A binder for this site on the ASCH domain-containing protein from Micrococcaceae faces a mixed chemical problem. Tryptophans, prolines and other nonpolar residues lie among acidic side chains and loop backbone, so it must cover greasy surface while satisfying polar groups. Every structure and effect here comes from computational prediction, and real binding may differ.

Target sequence: MKALTVRQPWAWAIISGAKTVENRTRRTHHRGRIAIHVAKRPDPDAIWDQEAIPANFGNVIGTVEIVGCHHADDCARHLTRKEGPYTEHCSPFANPDAWHWELAGARPVTPFPATGKLGLWQIDMEETPS

Starting binder, a 94-residue minibinder: MTDKEVQKAFDEFAEEQKKVLMKFFRENREKIRKMSDEEFERVRDELIRKVNEKFREFLEKYKDQITPRQRKKVENQHRRKFQFLHLIPEAYAQ

Structure prediction before any mutation:
Amino acid sequence: MKALTVRQPWAWAIISGAKTVENRTRRTHHRGRIAIHVAKRPDPDAIWDQEAIPANFGNVIGTVEIVGCHHADDCARHLTRKEGPYTEHCSPFANPDAWHWELAGARPVTPFPATGKLGLWQIDMEETPS
Amino acid sequence: MTDKEVQKAFDEFAEEQKKVLMKFFRENREKIRKMSDEEFERVRDELIRKVNEKFREFLEKYKDQITPRQRKKVENQHRRKFQFLHLIPEAYAQ
């Protein structure tokens, strides 16, 4: 199974189902279920309540399906529900100047440790049919 | 203003907002856990509105001292730093 390393609080946000877009500098052509691995260090630029969200640093915490990918400049094609004054983006979690990896069907797992790598990396897990 | 001066001004602004938000969560965490989803969404939306209002005041304060590029940079930083507020229902639901 492929895995993606994500910094807190965003790894938790994905597995909770709240965050259905992941921001990356590169597009992906990968589709299907991936594991979400929590980075050892949290996002230093994010403000968040660390007592409300389990840390799980260095652990796989769930799986999610990559169902699409588009650039932030193309979010207008996805915006029937997005009419904010600041941005024409597909999600409140979507960033400008990024590729938006579209995520669905998040599922938690019992957390277990793994060593993360950059980008999509191979982890020894049984792939679950989407 | 230089890029360093703009960054310092924004960092001080963001740190003050962080202190206000963390105090609010610390003092109200148990009350928040007992709210209905609808009540909590109203709290979240009010916090977002207040943070954005304070950021507009920050931008107004510096409007004649920063370039469009510098303004865009701090706007992107502000958006990213406070994206957590959109997790409030999920973070406190259980």

Each step makes one replacement in the parent sequence, the best design so far.

Q: Binder Arg29, in helix 1, forms salt bridges with target Asp49 and Glu51. What does R29M do?

A: It is predicted to weaken binding. Methionine finds no lasting contact, and binder Gln83 loses a hydrogen bond to the backbone of target Phe93. The lost charge alone need not be the explanation.

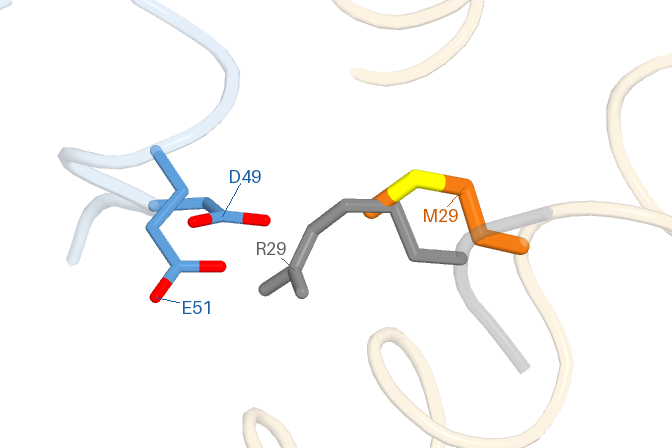
R29M near target Asp49 and Glu51, with the old side chain gray, the new one orange and target residues blue. Dashes in these pictures mark polar contacts in a single prediction; some don't hold up in repeat predictions, and the text doesn't count them.

Q: Binder Gln83, in helix 3, packs against target Trp10 and Phe93 and hydrogen-bonds to Asn95 and the backbone of Pro92 and Phe93. How does Q83F fare?

A: Weaker binding is predicted. The ring touches Trp10, Pro92 and Phe93 but cannot make the hydrogen bonds, which suggests that this spot needs a polar tip.

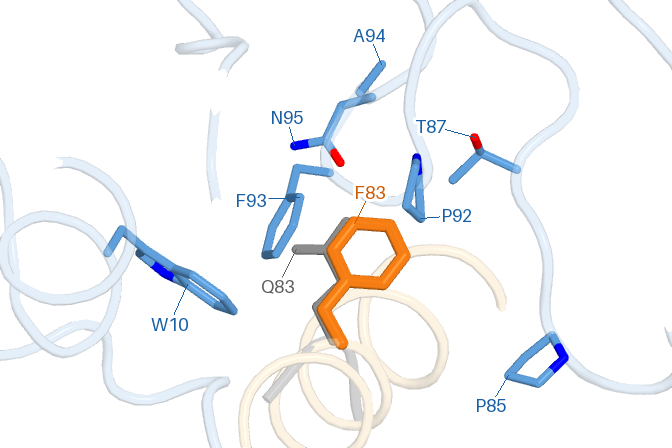
Q83F with target Trp10, Pro92, Phe93 and Asn95.

Q: What if R29S puts a small hydroxyl where binder Arg29 meets target Asp49 and Glu51?

A: This is predicted to weaken binding. Serine holds neither acid, and the binder's contacts shift, with helix 2 approaching target Pro85 and Ala91 leaving target Trp12. That rearrangement may contribute.

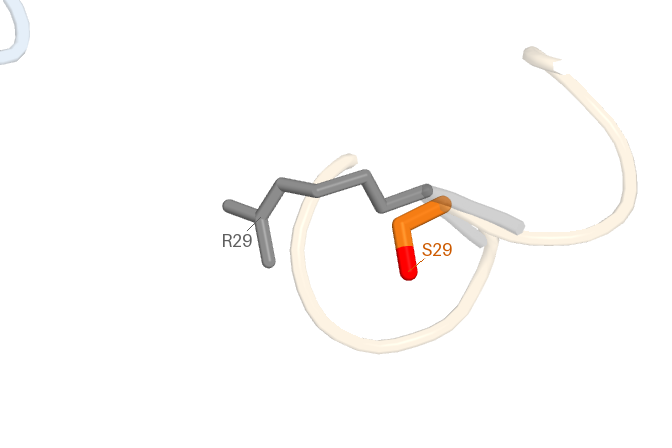
R29S, with the old binder laid onto the new pose and no target residue close enough to draw.

Q: Binder Phe84, in helix 3, rests against target Ile47 and Trp48. What follows from F84R?

A: The replacement is predicted to weaken binding greatly. No reliable pose emerges, so new contacts cannot be read. Probably a charged group is poorly tolerated against this nonpolar patch.

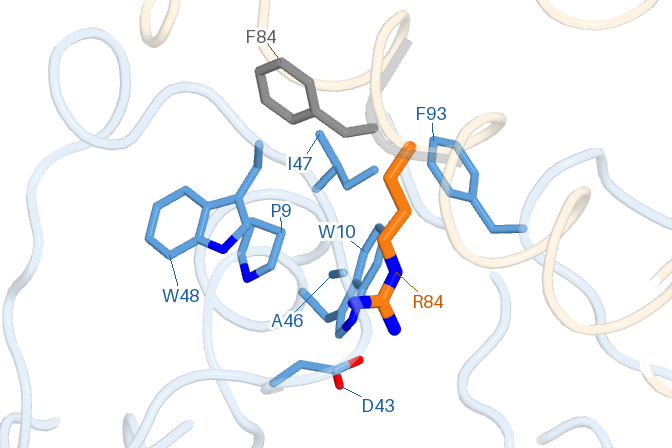
F84R laid onto the earlier design's pose, near target Ile47 and Trp48.

Q: R29A trims binder Arg29, the partner of target Asp49 and Glu51, to a methyl group. What happens?

A: Predicted binding is about unchanged, and the parent sequence stays. Alanine makes no stable contact either, so the salt bridges appear dispensable. The contacts do not explain why methionine and serine do worse.

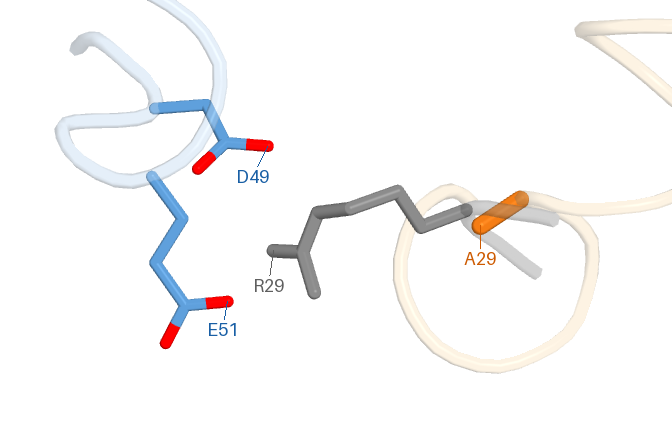
R29A near target Asp49 and Glu51.

Q: Binder Lys18, in helix 1, leans on target Ile47. What does reversing its charge with K18E do?

A: Little change in binding is predicted, and lysine stays. Glutamate also touches Ile47, so the contact probably uses the hydrocarbon stem both residues share.

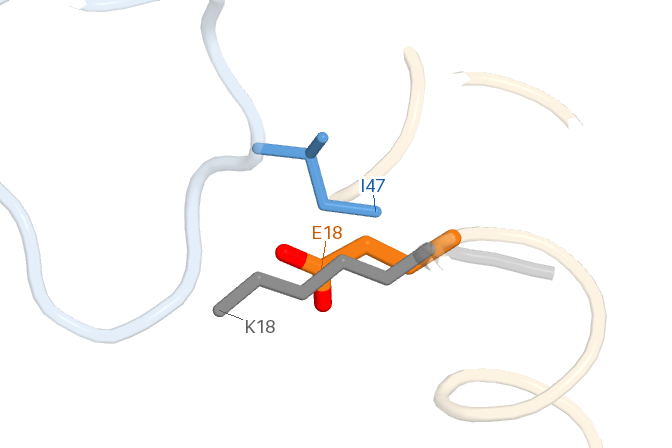
K18E beside target Ile47.

Q: Binder Val6, early in helix 1, has no steady contact with the target. What is the effect of V6A?

A: It is predicted to strengthen binding greatly, and it enters the parent sequence. Alanine does not reach the target either, but contacts change elsewhere. Binder Arg33 gains a hydrogen bond to the backbone of target Glu51 as Arg29 loses its salt bridge there. Binder Phe84 trades target Ile47 for Pro9, and binder Ala91 leaves target Ile53. Alanine favors helices more than valine does, so it may steady the fold and adjust how the binder sits.

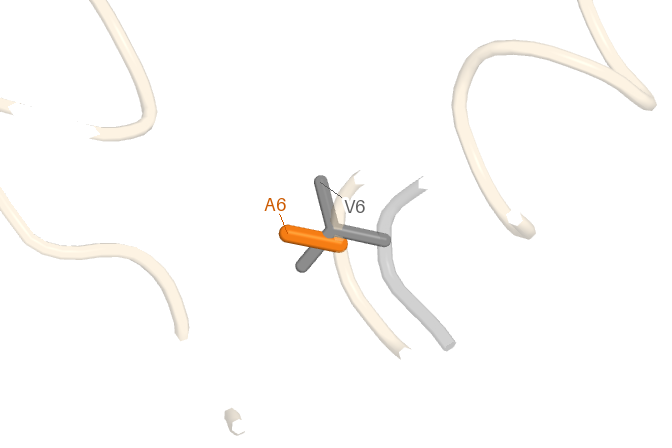
V6A, with no target residue close enough to draw.

Q: Binder Ile32, later in helix 1, also lacks a lasting target contact. How does I32L compare?

A: Stronger binding is predicted, and the parent sequence now carries V6A+I32L. The contacts are unchanged and offer no explanation. Leucine, unbranched at its beta carbon, may suit the helix better.

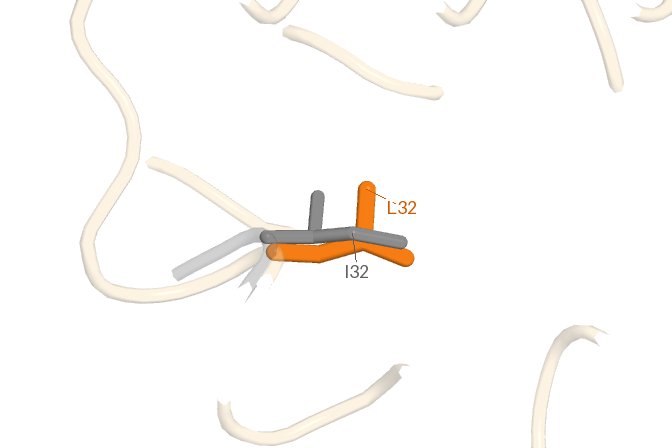
I32L, with no target residue near enough to show.

Q: Binder Gln65 sits in a loop, off the interface. What about Q65K?

A: It leaves predicted binding much the same and is not kept. Lysine stays clear of the target. Binder helix 2 picks up contacts with target Glu83 and Pro85, without evident benefit.

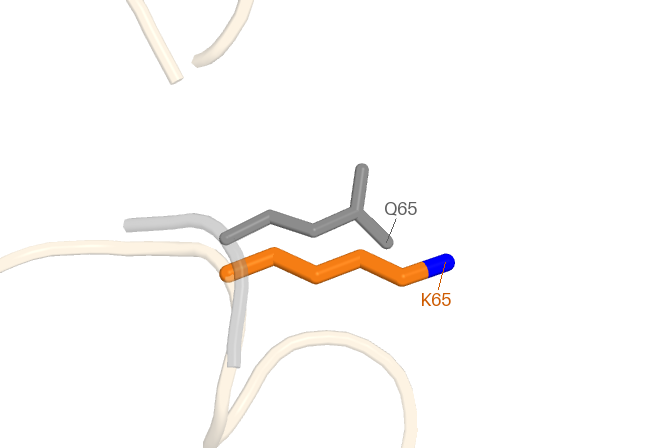
Q65K, with no target residue within drawing range.

Q: Binder Ala91, in helix 3, packs against target Trp12. What comes of removing its methyl group with A91G?

A: The step is predicted to weaken binding sharply. Glycine only grazes target Trp12 and Ala52, and the new contacts that binder Arg33 and Phe84 gained with V6A disappear. Lost packing and a more flexible helix are both plausible causes.

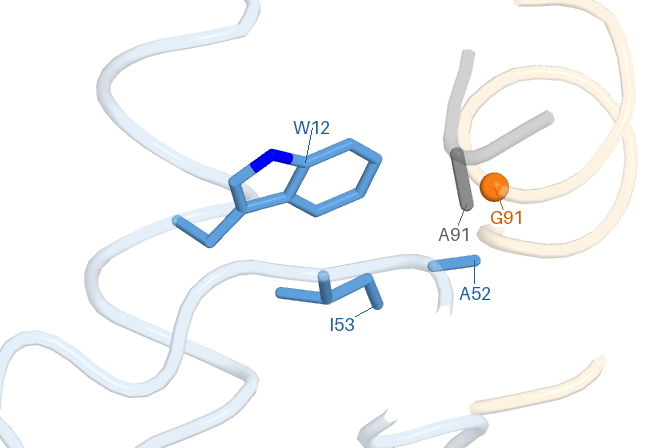
A91G with target Trp12, Ala52 and Ile53.

Q: Binder Phe40, in helix 2, makes no regular contact with the target. What does F40R bring?

A: It is predicted to strengthen binding and joins the parent sequence. Arginine makes no steady contact itself, but binder Ile48 now meets target Pro85, and binder Gln94 meets target Trp12. The effect seems indirect, perhaps through repositioned helices or general attraction to an acidic site.

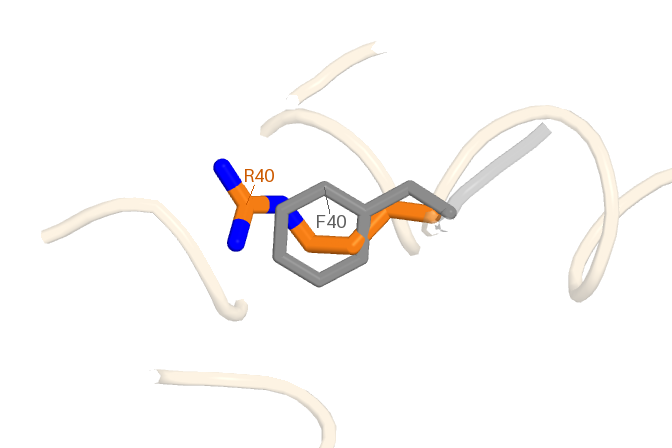
F40R, with no target residue close enough to draw.

Q: Binder Leu21, in helix 1, lies against target Ile47. How does its isomer fare in L21I?

A: No clear change in binding is predicted, so leucine remains. Isoleucine keeps the contact, suggesting that either branching pattern serves.

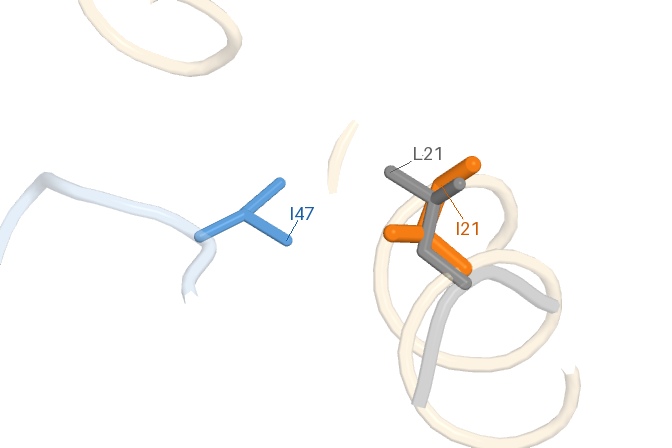
L21I beside target Ile47.

Q: Binder Phe82 touches the same target Ile47 from helix 3. What does F82M do?

A: Predicted binding holds about level, and the parent sequence stands. Methionine also packs on Ile47, so a nonpolar chain seems sufficient without a ring.

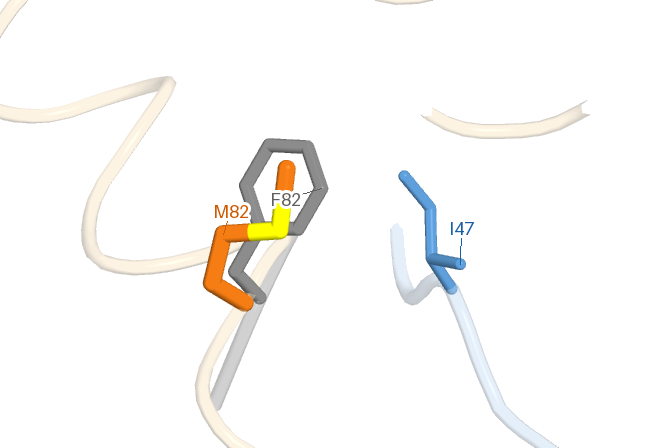
F82M beside target Ile47.

Q: And if L21F enlarges binder Leu21, the neighbor of target Ile47?

A: Binding is expected to be similar, and the replacement is set aside. The ring only brushes Ile47, which implies that close packing from this position matters little.

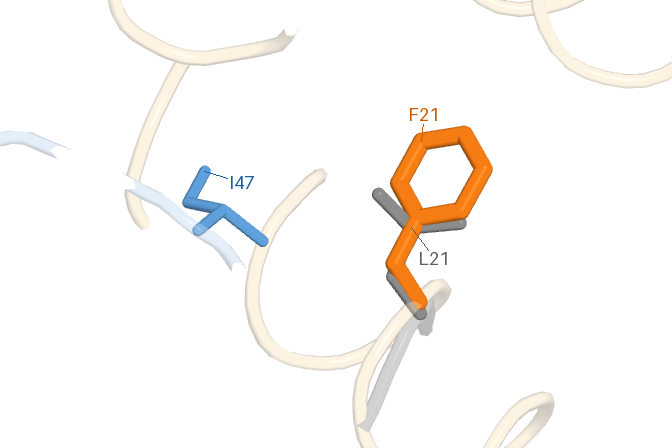
L21F near target Ile47.

Q: Binder Glu90, in helix 3, packs against target Trp12 and Ala18. What is the result of E90Y?

A: The prediction is for essentially unchanged binding, and glutamate stays. Tyrosine covers the same two residues, while binder Leu87 loses touch with Trp12. The ring may merely exchange one contact for another.

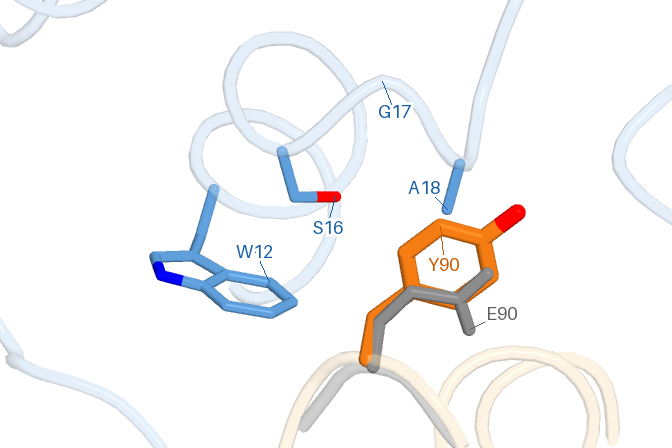
E90Y with target Trp12, Ser16, Gly17 and Ala18.

Q: Binder Arg79, in helix 3, forms a salt bridge with target Glu88 and hydrogen-bonds to the backbone of Ser91 and Ala94. What does R79I do?

A: It is predicted to leave binding about where it was, and it is not carried forward. Isoleucine packs on target Pro96 instead, and binder Gln83 takes up a hydrogen bond to the backbone of target Ala94. These gains may offset the lost polar contacts.

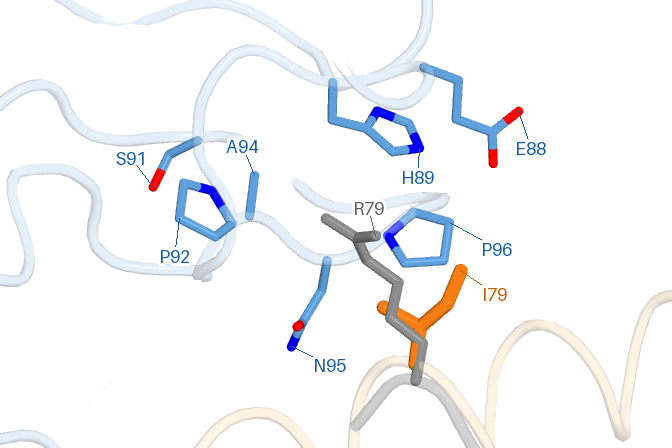
R79I with target Glu88, Ser91, Ala94 and Pro96.

The best design overall is V6A+I32L+F40R, predicted to bind far more strongly than the start, with a confidently modelled interface.

Final binder: MTDKEAQKAFDEFAEEQKKVLMKFFRENREKLRKMSDEERERVRDELIRKVNEKFREFLEKYKDQITPRQRKKVENQHRRKFQFLHLIPEAYAQ

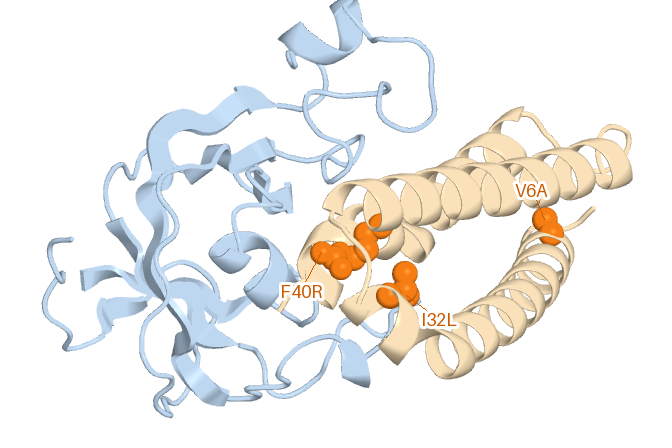
The final complex, with the target pale blue, the binder pale orange and side chains that differ from the start as orange spheres.

The predictions favor an interface carried largely by binder helix 3. Position 84 suits a nonpolar ring against target Pro9, Trp48 and Asp49. Position 83 suits a glutamine that packs on target Trp10 and Phe93 while hydrogen-bonding to Asn95 and the backbone of Pro92. Position 91 benefits from alanine's methyl against target Trp12. Binder Lys81, Leu87 and Tyr92 add backbone pairing with target Ile47, nonpolar packing around Trp12 and a hydrogen bond to Asp49, respectively, though no step tests them.

Binder positions 18, 21 and 82, around target Ile47, accept the alternatives tried, as do 79 and 90. Position 29 takes arginine or alanine, so a salt bridge is not necessarily essential. The predictions argue against arginine at 84, phenylalanine at 83, glycine at 91, and methionine or serine at 29. With the interface side chains preserved, they favor Ala6, Leu32 and Arg40, binder residues that make no steady target contact but may help present the helices to this site.